# Side-chain swaps in a nanobody modelled against a Myroides lipocalin

The starting design was a 121-residue nanobody, modelled with its three binding loops (CDR1 to CDR3) against a lipocalin family protein from Myroides. All structures and binding effects described here were computed, and none was measured.

Target sequence: MSKQEIMYSHVEDIMGGSTLACSSDDNSSTPDYKTSIQGTWKDSKTIFLDKDKKVIGEELASDNNGCGIDEREFKGDVANFKYYYKKIVGNTSECVTDEFTDKFEIKGNKISFIDEEGEIEEYEITELNKSKLVILDLEEVTESEVEGYPKGTVYIKLELVRK

Starting nanobody sequence: QVQLVESGGGLVQAGGSLRLSCTASGYTFRINIMAWYRQAPGKERELVAAIDRLGSTDYADSVKGRFTISRDNTKNTVSLQMDSLKPEDTAVYYCNAEKLRFMPPSGDNFWGQGTQVTVSS

Backbone model:
Amino acid sequence: MSKQEIMYSHVEDIMGGSTLACSSDDNSSTPDYKTSIQGTWKDSKTIFLDKDKKVIGEELASDNNGCGIDEREFKGDVANFKYYYKKIVGNTSECVTDEFTDKFEIKGNKISFIDEEGEIEEYEITELNKSKLVILDLEEVTESEVEGYPKGTVYIKLELVRK
Amino acid sequence: QVQLVESGGGLVQAGGSLRLSCTASGYTFRINIMAWYRQAPGKERELVAAIDRLGSTDYADSVKGRFTISRDNTKNTVSLQMDSLKPEDTAVYYCNAEKLRFMPPSGDNFWGQGTQVTVSS
Repeated sequence: MSKQEIMYSHVEDIMGGSTLACSSDDNSSTPDYKTSIQGTWKDSKTIFLDKDKKVIGEELASDNNGCGIDEREFKGDVANFKYYYKKIVGNTSECVTDEFTDKFEIKGNKISFIDEEGEIEEYEITELNKSKLVILDLEEVTESEVEGYPKGTVYIKLELVRK
Repeated sequence: QVQLVESGGGLVQAGGSLRLSCTASGYTFRINIMAWYRQAPGKERELVAAIDRLGSTDYADSVKGRFTISRDNTKNTVSLQMDSLKPEDTAVYYCNAEKLRFMPPSGDNFWGQGTQVTVSS
């Protein structure tokens, strides 16, 4: 039984093309992402992008079969991830929470998560304000991920909302 | 990134036992779920047993009471003890590992090459 596998919705292309837009504004508005990201966020939706990073679909974040929506907490330089999943126990099921913690760093619009062995996962913050955080996976989706995504998906973004 | 190496398959008579083993190597931090799947000729691949990082297990109904999954997090090894084997258990058995990451889906899945288990009547 695979836990935390994705929920996909049927998605029509209802969005206009929009690639990652980095700020082109003046220097006085340079974002302080380290401060702005602090606190707890809930997953909200996955946004699917084609090879040109045009939006081709989205789906709401899974409620993990009624167990809850995944959360990310940023506190200082530490990120805590809380994942919910439903575990089958004999003929019954129960909701389980799994947590882990990485250190994180932000440089410009890049966020890196650093595990206890020093392995780094790097992503890009494409939007961050008081209520919304959007993070782009810089790597292309893998063969195991692409099944069940809208046809043509190459990249994804995760949109989170402040808890 | 994660490589899975399986061992322990082979030919056994019905009623016999085999122990499959699978060791994850490479970058193995945050491997959450390890599992055994199997695929018999003409059938779809099916989950046989799974074990999470905390040691919680789940089994397909067809193997409950006969198979036992276990895990050694220090060695990143998952094992499947298969007792009271039946001809219906004949299949290629695949090791699977799920590694947690930030982005959904919450994990990458890695697969072994498979090991043949054949149970003769």

Residues are numbered sequentially along each chain, without an antibody numbering scheme. In CDR1, Y27 and F29 lay against the target's acidic stretch from D115 to E119, and R30 formed salt bridges with target D102 and E121. CDR2 met target Y85, K87 and D98. From CDR3, L100, F102 and M103 packed against largely aromatic and aliphatic strand residues, while R101 paired with target D137 and E145.

Every swap was made in the nanobody, and each mutant was compared with the parent, the best design up to that point.

## 1. F29R/F102H

F29R/F102H was favored by the calculation and became the parent. In CDR1, F29 had packed against target D115, E116 and E117, whereas R29 formed salt bridges with target D102 and E116. In CDR3, H102 kept the phenylalanine's packing against target F81 and F113 and added hydrogen bonds to target D102 and E121. Histidine plausibly suited a site where aromatic rings border carboxylates. However, the binder also shifted, bringing its R30 to target D115 and E119, and neither swap could be credited alone.

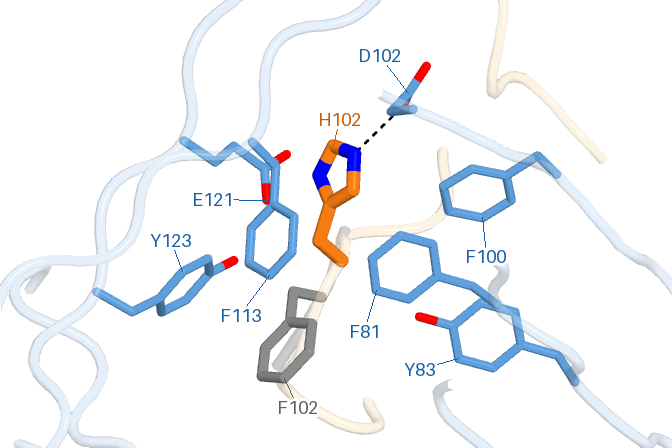
F102H is shown among target F81, Y83, F100, D102, F113, E121 and Y123, with the old side chain gray, the new one orange and target residues blue. Only one of the repeated predictions is pictured each time, with dashes for its possible hydrogen bonds; the text goes by what most predictions agree on, which may be fewer bonds.

## 2. L100F

L100F gave a predicted loss, and leucine stayed. This CDR3 residue had packed against target Y83 and F100, and the phenylalanine kept those contacts while also reaching target Y85. Elsewhere, binder R101 gained a hydrogen bond to target Y123 and binder Q1 lost one to target E119. The contacts did not clearly explain the result, though a rigid ring may have fitted less comfortably than leucine.

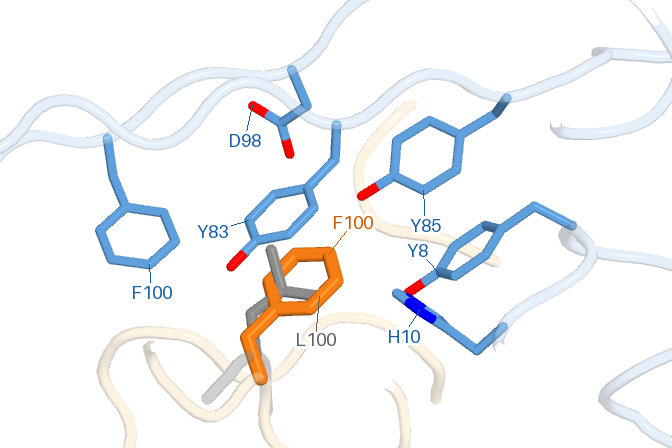
L100F is shown with target Y83, Y85, D98 and F100.

## 3. E98H

Predicted affinity increased with E98H, which was carried forward. Neither side chain made a steady contact with the target from this position at the base of CDR3, and the only change noted was the loss of binder Q1's hydrogen bond to target E119. Removing a negative charge near an acidic target may have helped, as may an effect on loop shape, but the contacts established neither.

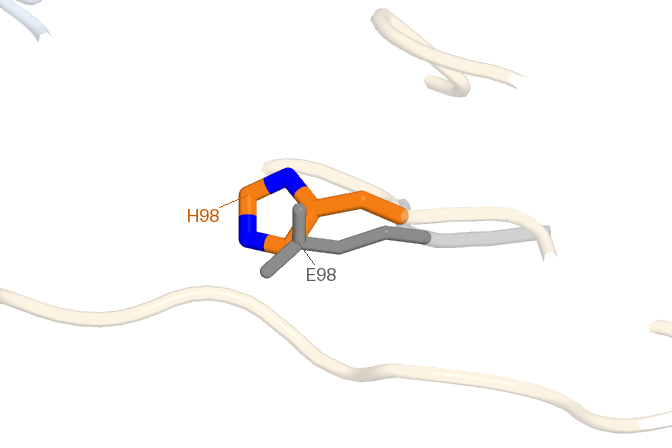
E98H is shown alone, with no target residue close enough to be drawn.

## 4. R29S

R29S brought a predicted gain and entered the parent. Serine gave up the arginine's salt bridges to target D102 and E116, but hydrogen-bonded to target D115 and kept both the packing against E116 and E117 and the backbone bond to E117. As the binder resettled, its R101 exchanged target E145 for E139, and its D108 moved away from the like charge of E145. A small polar residue may have let CDR1 sit better against this acidic turn.

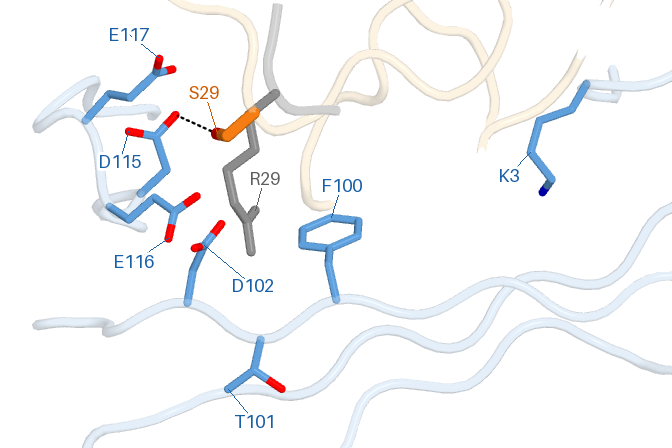
R29S is shown with target D102, D115, E116 and E117.

## 5. S29R/N109R

S29R/N109R was disfavored by the calculation and was dropped. The restored arginine paired with target D102 at the expense of serine's hydrogen bond to D115, and the binder moved. In CDR3, N109 had had no steady partner, while R109 rested against target S144. The result agreed with the earlier preference for serine at 29, although the second swap may have contributed.

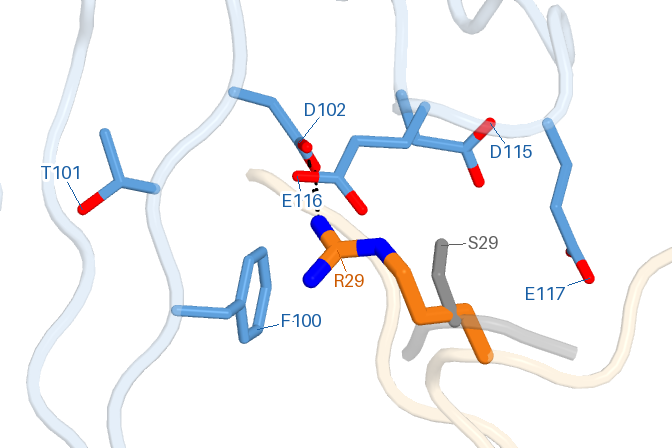
S29R is shown with target D102, D115, E116 and E117.

## 6. L100S

L100S was predicted to be harmful, so leucine was again retained. Serine still touched target Y83 and F100, but the binder shifted and its R101 lost the salt bridge to target E139. A small hydroxyl side chain offers little nonpolar surface to aromatic rings. Together with L100F, this suggested that a medium-sized aliphatic residue fitted best.

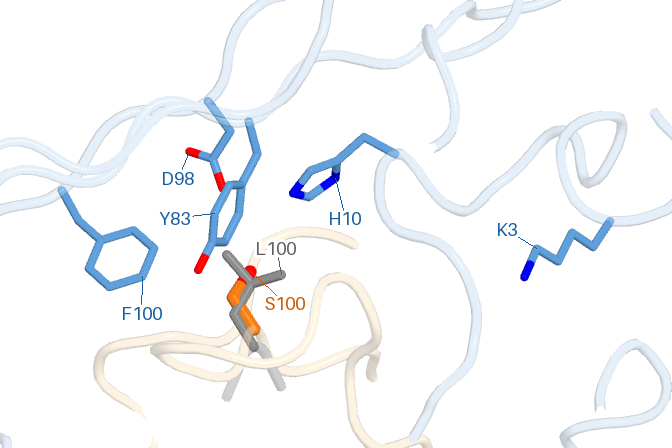
L100S is shown with target Y83, D98 and F100.

## 7. R30K/N109F

With R30K/N109F, predicted affinity decreased and the parent stood. R30 had bridged target D115, E119 and E121. In the shifted complex, lysine still packed against target F100 but paired only with target D102, while F109 merely grazed target S144. Arginine's broad guanidinium group can engage clustered carboxylates more readily than lysine's amine, a likely explanation that this double mutant could not isolate.

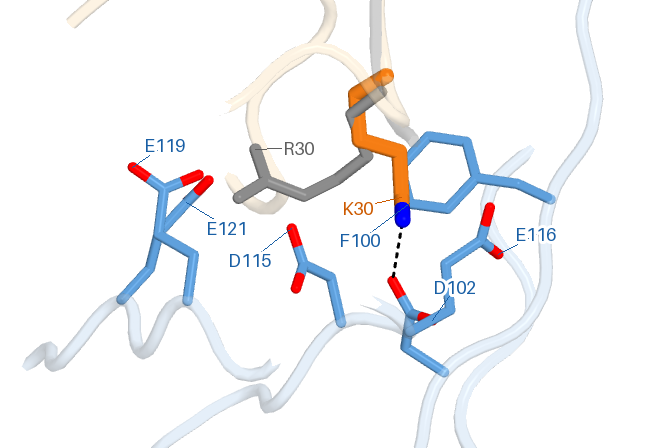
R30K is shown with target F100, D102, D115, E119 and E121.

## 8. S29K

The calculation disfavored S29K, and it was set aside. Lysine formed a salt bridge with target E116 but lacked serine's hydrogen bond to D115, and the accompanying shift returned binder D108 to the vicinity of target E145. Both lysine and arginine had now fared worse than serine as single swaps, suggesting that fit mattered more here than complementary charge.

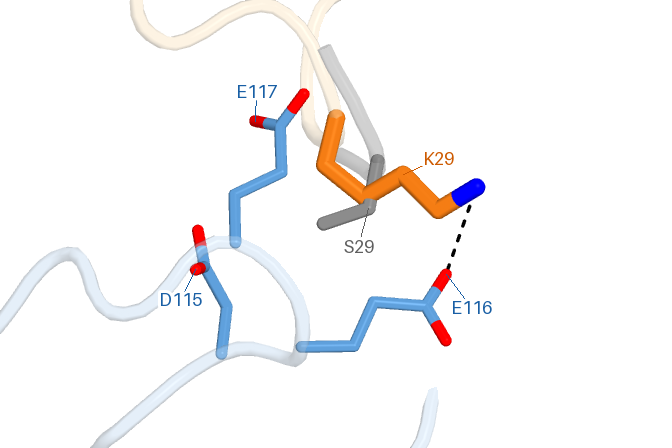
S29K is shown with target D115, E116 and E117.

## 9. L54S/H102R

L54S/H102R was predicted to be harmless but no improvement, and was not kept. In CDR2, L54 had only brushed target V96 and T97, whereas S54 hydrogen-bonded to target K87. R102 retained the packing against target F81 and F113 and formed salt bridges with target D102, D115, E119 and E121. Meanwhile the binder moved, and its R30 lost D115, E119 and E121, pairing with target D102 instead. The arginines seemed to compete for the same carboxylates, which may explain the lack of net benefit.

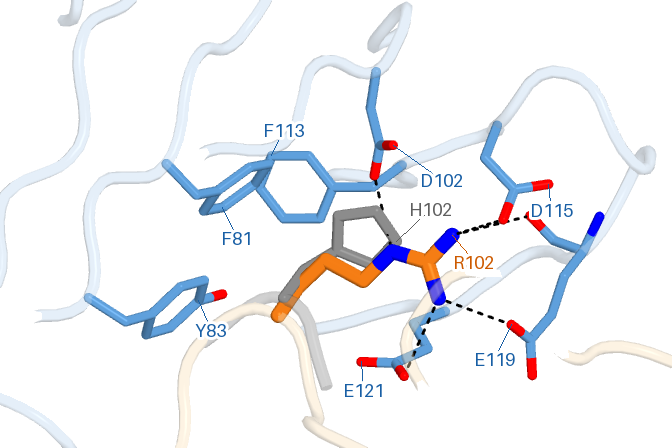
H102R is shown with target F81, D102, F113, D115, E119 and E121.

## 10. R101S/N109H

A predicted loss followed R101S/N109H, leaving the parent unchanged. Serine preserved the backbone hydrogen bond to target Y83 but could not replace R101's salt bridges to target E121, D137 and E139. H109, like the asparagine, found no steady partner. The binder also shifted, and CDR2 lost contacts with target Y85, K87 and D98. Removal of the arginine was the likelier cause, though it was not tested alone.

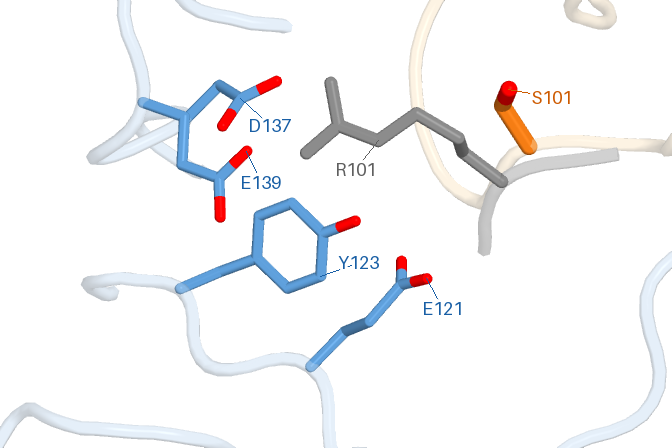
R101S is shown with target E121, Y123, D137 and E139.

## 11. D58N/P104R

D58N/P104R was predicted to be helpful, and both swaps joined the parent. P104 in CDR3 had packed against target Y123. R104 instead lay against target I156, formed salt bridges with D137 and E145, and hydrogen-bonded to the backbone of E139 and E140. Its length and charge appeared well matched to this acidic loop. In CDR2, N58 made only a glancing contact with target I88 where aspartate had made no steady one, but it also removed a negative charge, so the credit could not be divided.

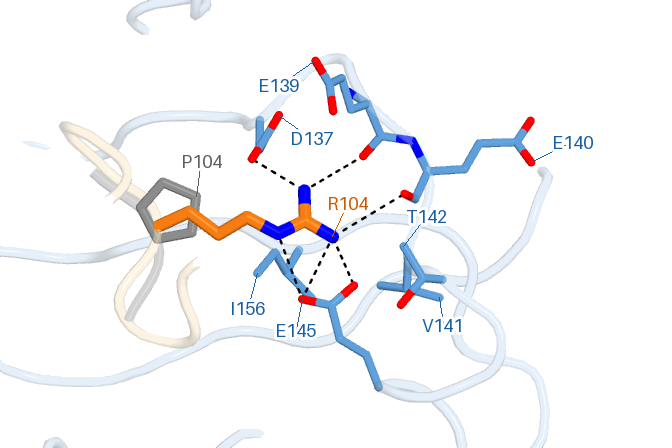
P104R is shown with target D137, E139, E140, E145 and I156.

## 12. S106H

S106H lowered predicted affinity and was discarded. The CDR3 serine had hydrogen-bonded to target E145, whereas histidine packed against target V11 and Y149. The binder shifted, its R104 lost the bond to the backbone of target E140, and its D108 again approached E145. The larger ring probably disturbed an arrangement that the compact hydroxyl had supported.

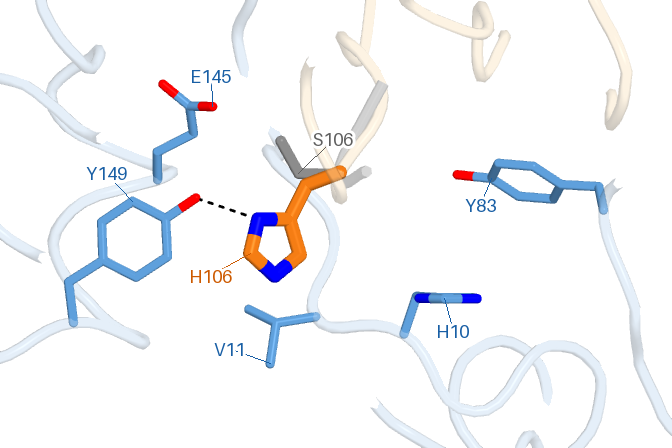
S106H is shown with target V11, E145 and Y149.

## 13. T57A/R104N

Predicted affinity was essentially unchanged by T57A/R104N, and the parent was retained. Threonine and alanine at 57 in CDR2 both made only slight contact with target I88. N104 kept the packing against target I156 and replaced the salt bridges to D137 and E145 with hydrogen bonds, while binder S106 moved its hydrogen bond from target E145 to Y149. A neutral hydrogen-bond donor thus seemed adequate at 104, at least alongside T57A.

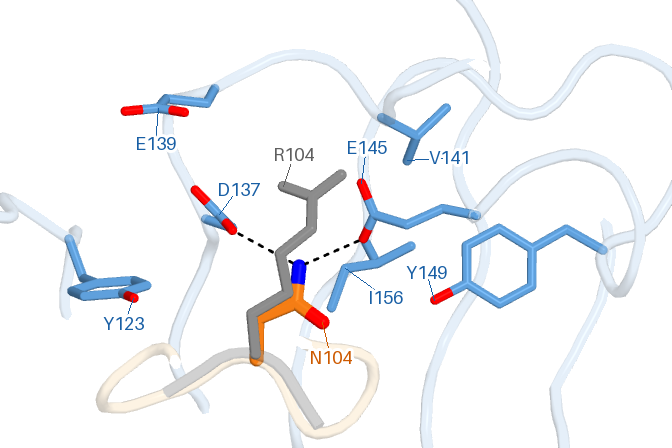
R104N is shown with target D137, E145, Y149 and I156.

## 14. K99I

K99I caused a large predicted loss and was rejected. The CDR3 lysine had formed a salt bridge with target E119, while isoleucine made no steady contact. The binder moved, and CDR1 lost the contacts of Y27 with target E117 and of S29 with target E116 and E117. The lysine may therefore have held the neighboring loop in place, although a branched hydrophobic residue could also have reshaped CDR3.

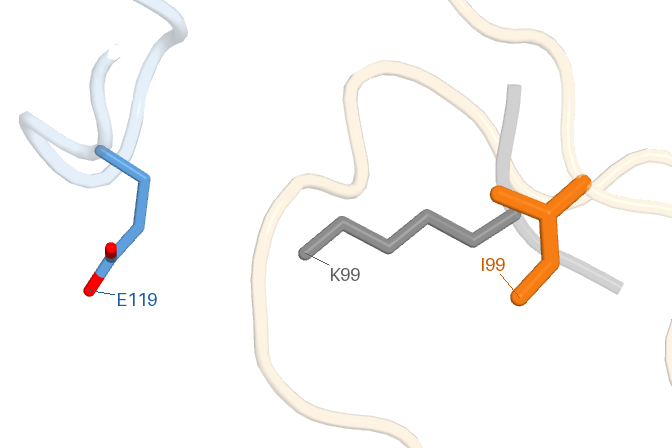
K99I is shown with target E119.

## 15. R53S

R53S was predicted to be neutral and was not adopted. The CDR2 arginine had paired with target D98 and hydrogen-bonded to the backbone of target E99, and serine replaced neither interaction. In contrast to the bridge from binder K99, this one appeared dispensable, perhaps because water competed effectively for the charges.

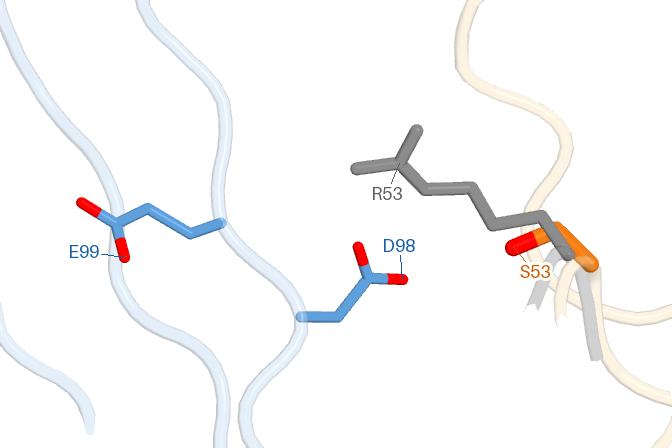
R53S is shown with target D98 and E99.

## The final design and what the target favors

The best design was the mutant from section 11, carrying F29S/D58N/E98H/F102H/P104R relative to the start. The calculation favored it over the starting design by a wide margin, and its interface was predicted with confidence.

Final nanobody sequence: QVQLVESGGGLVQAGGSLRLSCTASGYTSRINIMAWYRQAPGKERELVAAIDRLGSTNYADSVKGRFTISRDNTKNTVSLQMDSLKPEDTAVYYCNAHKLRHMRPSGDNFWGQGTQVTVSS

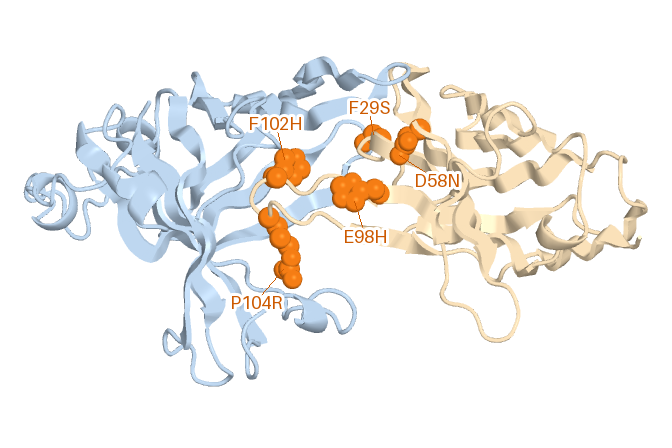
The whole final complex is shown with the target pale blue, the binder pale orange and the side chains that differ from the start as orange spheres.

The predictions favored a binder that met the target's aromatic strands with closely fitting side chains and the surrounding carboxylates with well-placed donors. At the center, they preferred leucine at binder position 100, beside M103 and a residue at 102 able both to pack and to donate hydrogen bonds, such as histidine or arginine. Around it, lysine at 99, facing target E119, had the clearest support. Arginines at 30 and 101 also appeared valuable, though each was replaced only in a double mutant. Serine was preferred at 29 and 106, histidine over glutamate at 98, and arginine or asparagine served at 104.

The calculations argued against long cationic side chains at 29, a ring or a small polar residue at 100, bulk at 106 and, above all, isoleucine in place of K99. No mutant altered at 109 was favored, though each carried another swap. On this acidic surface, the predicted value of a positive charge depended on where it sat and on whether its partners were already engaged.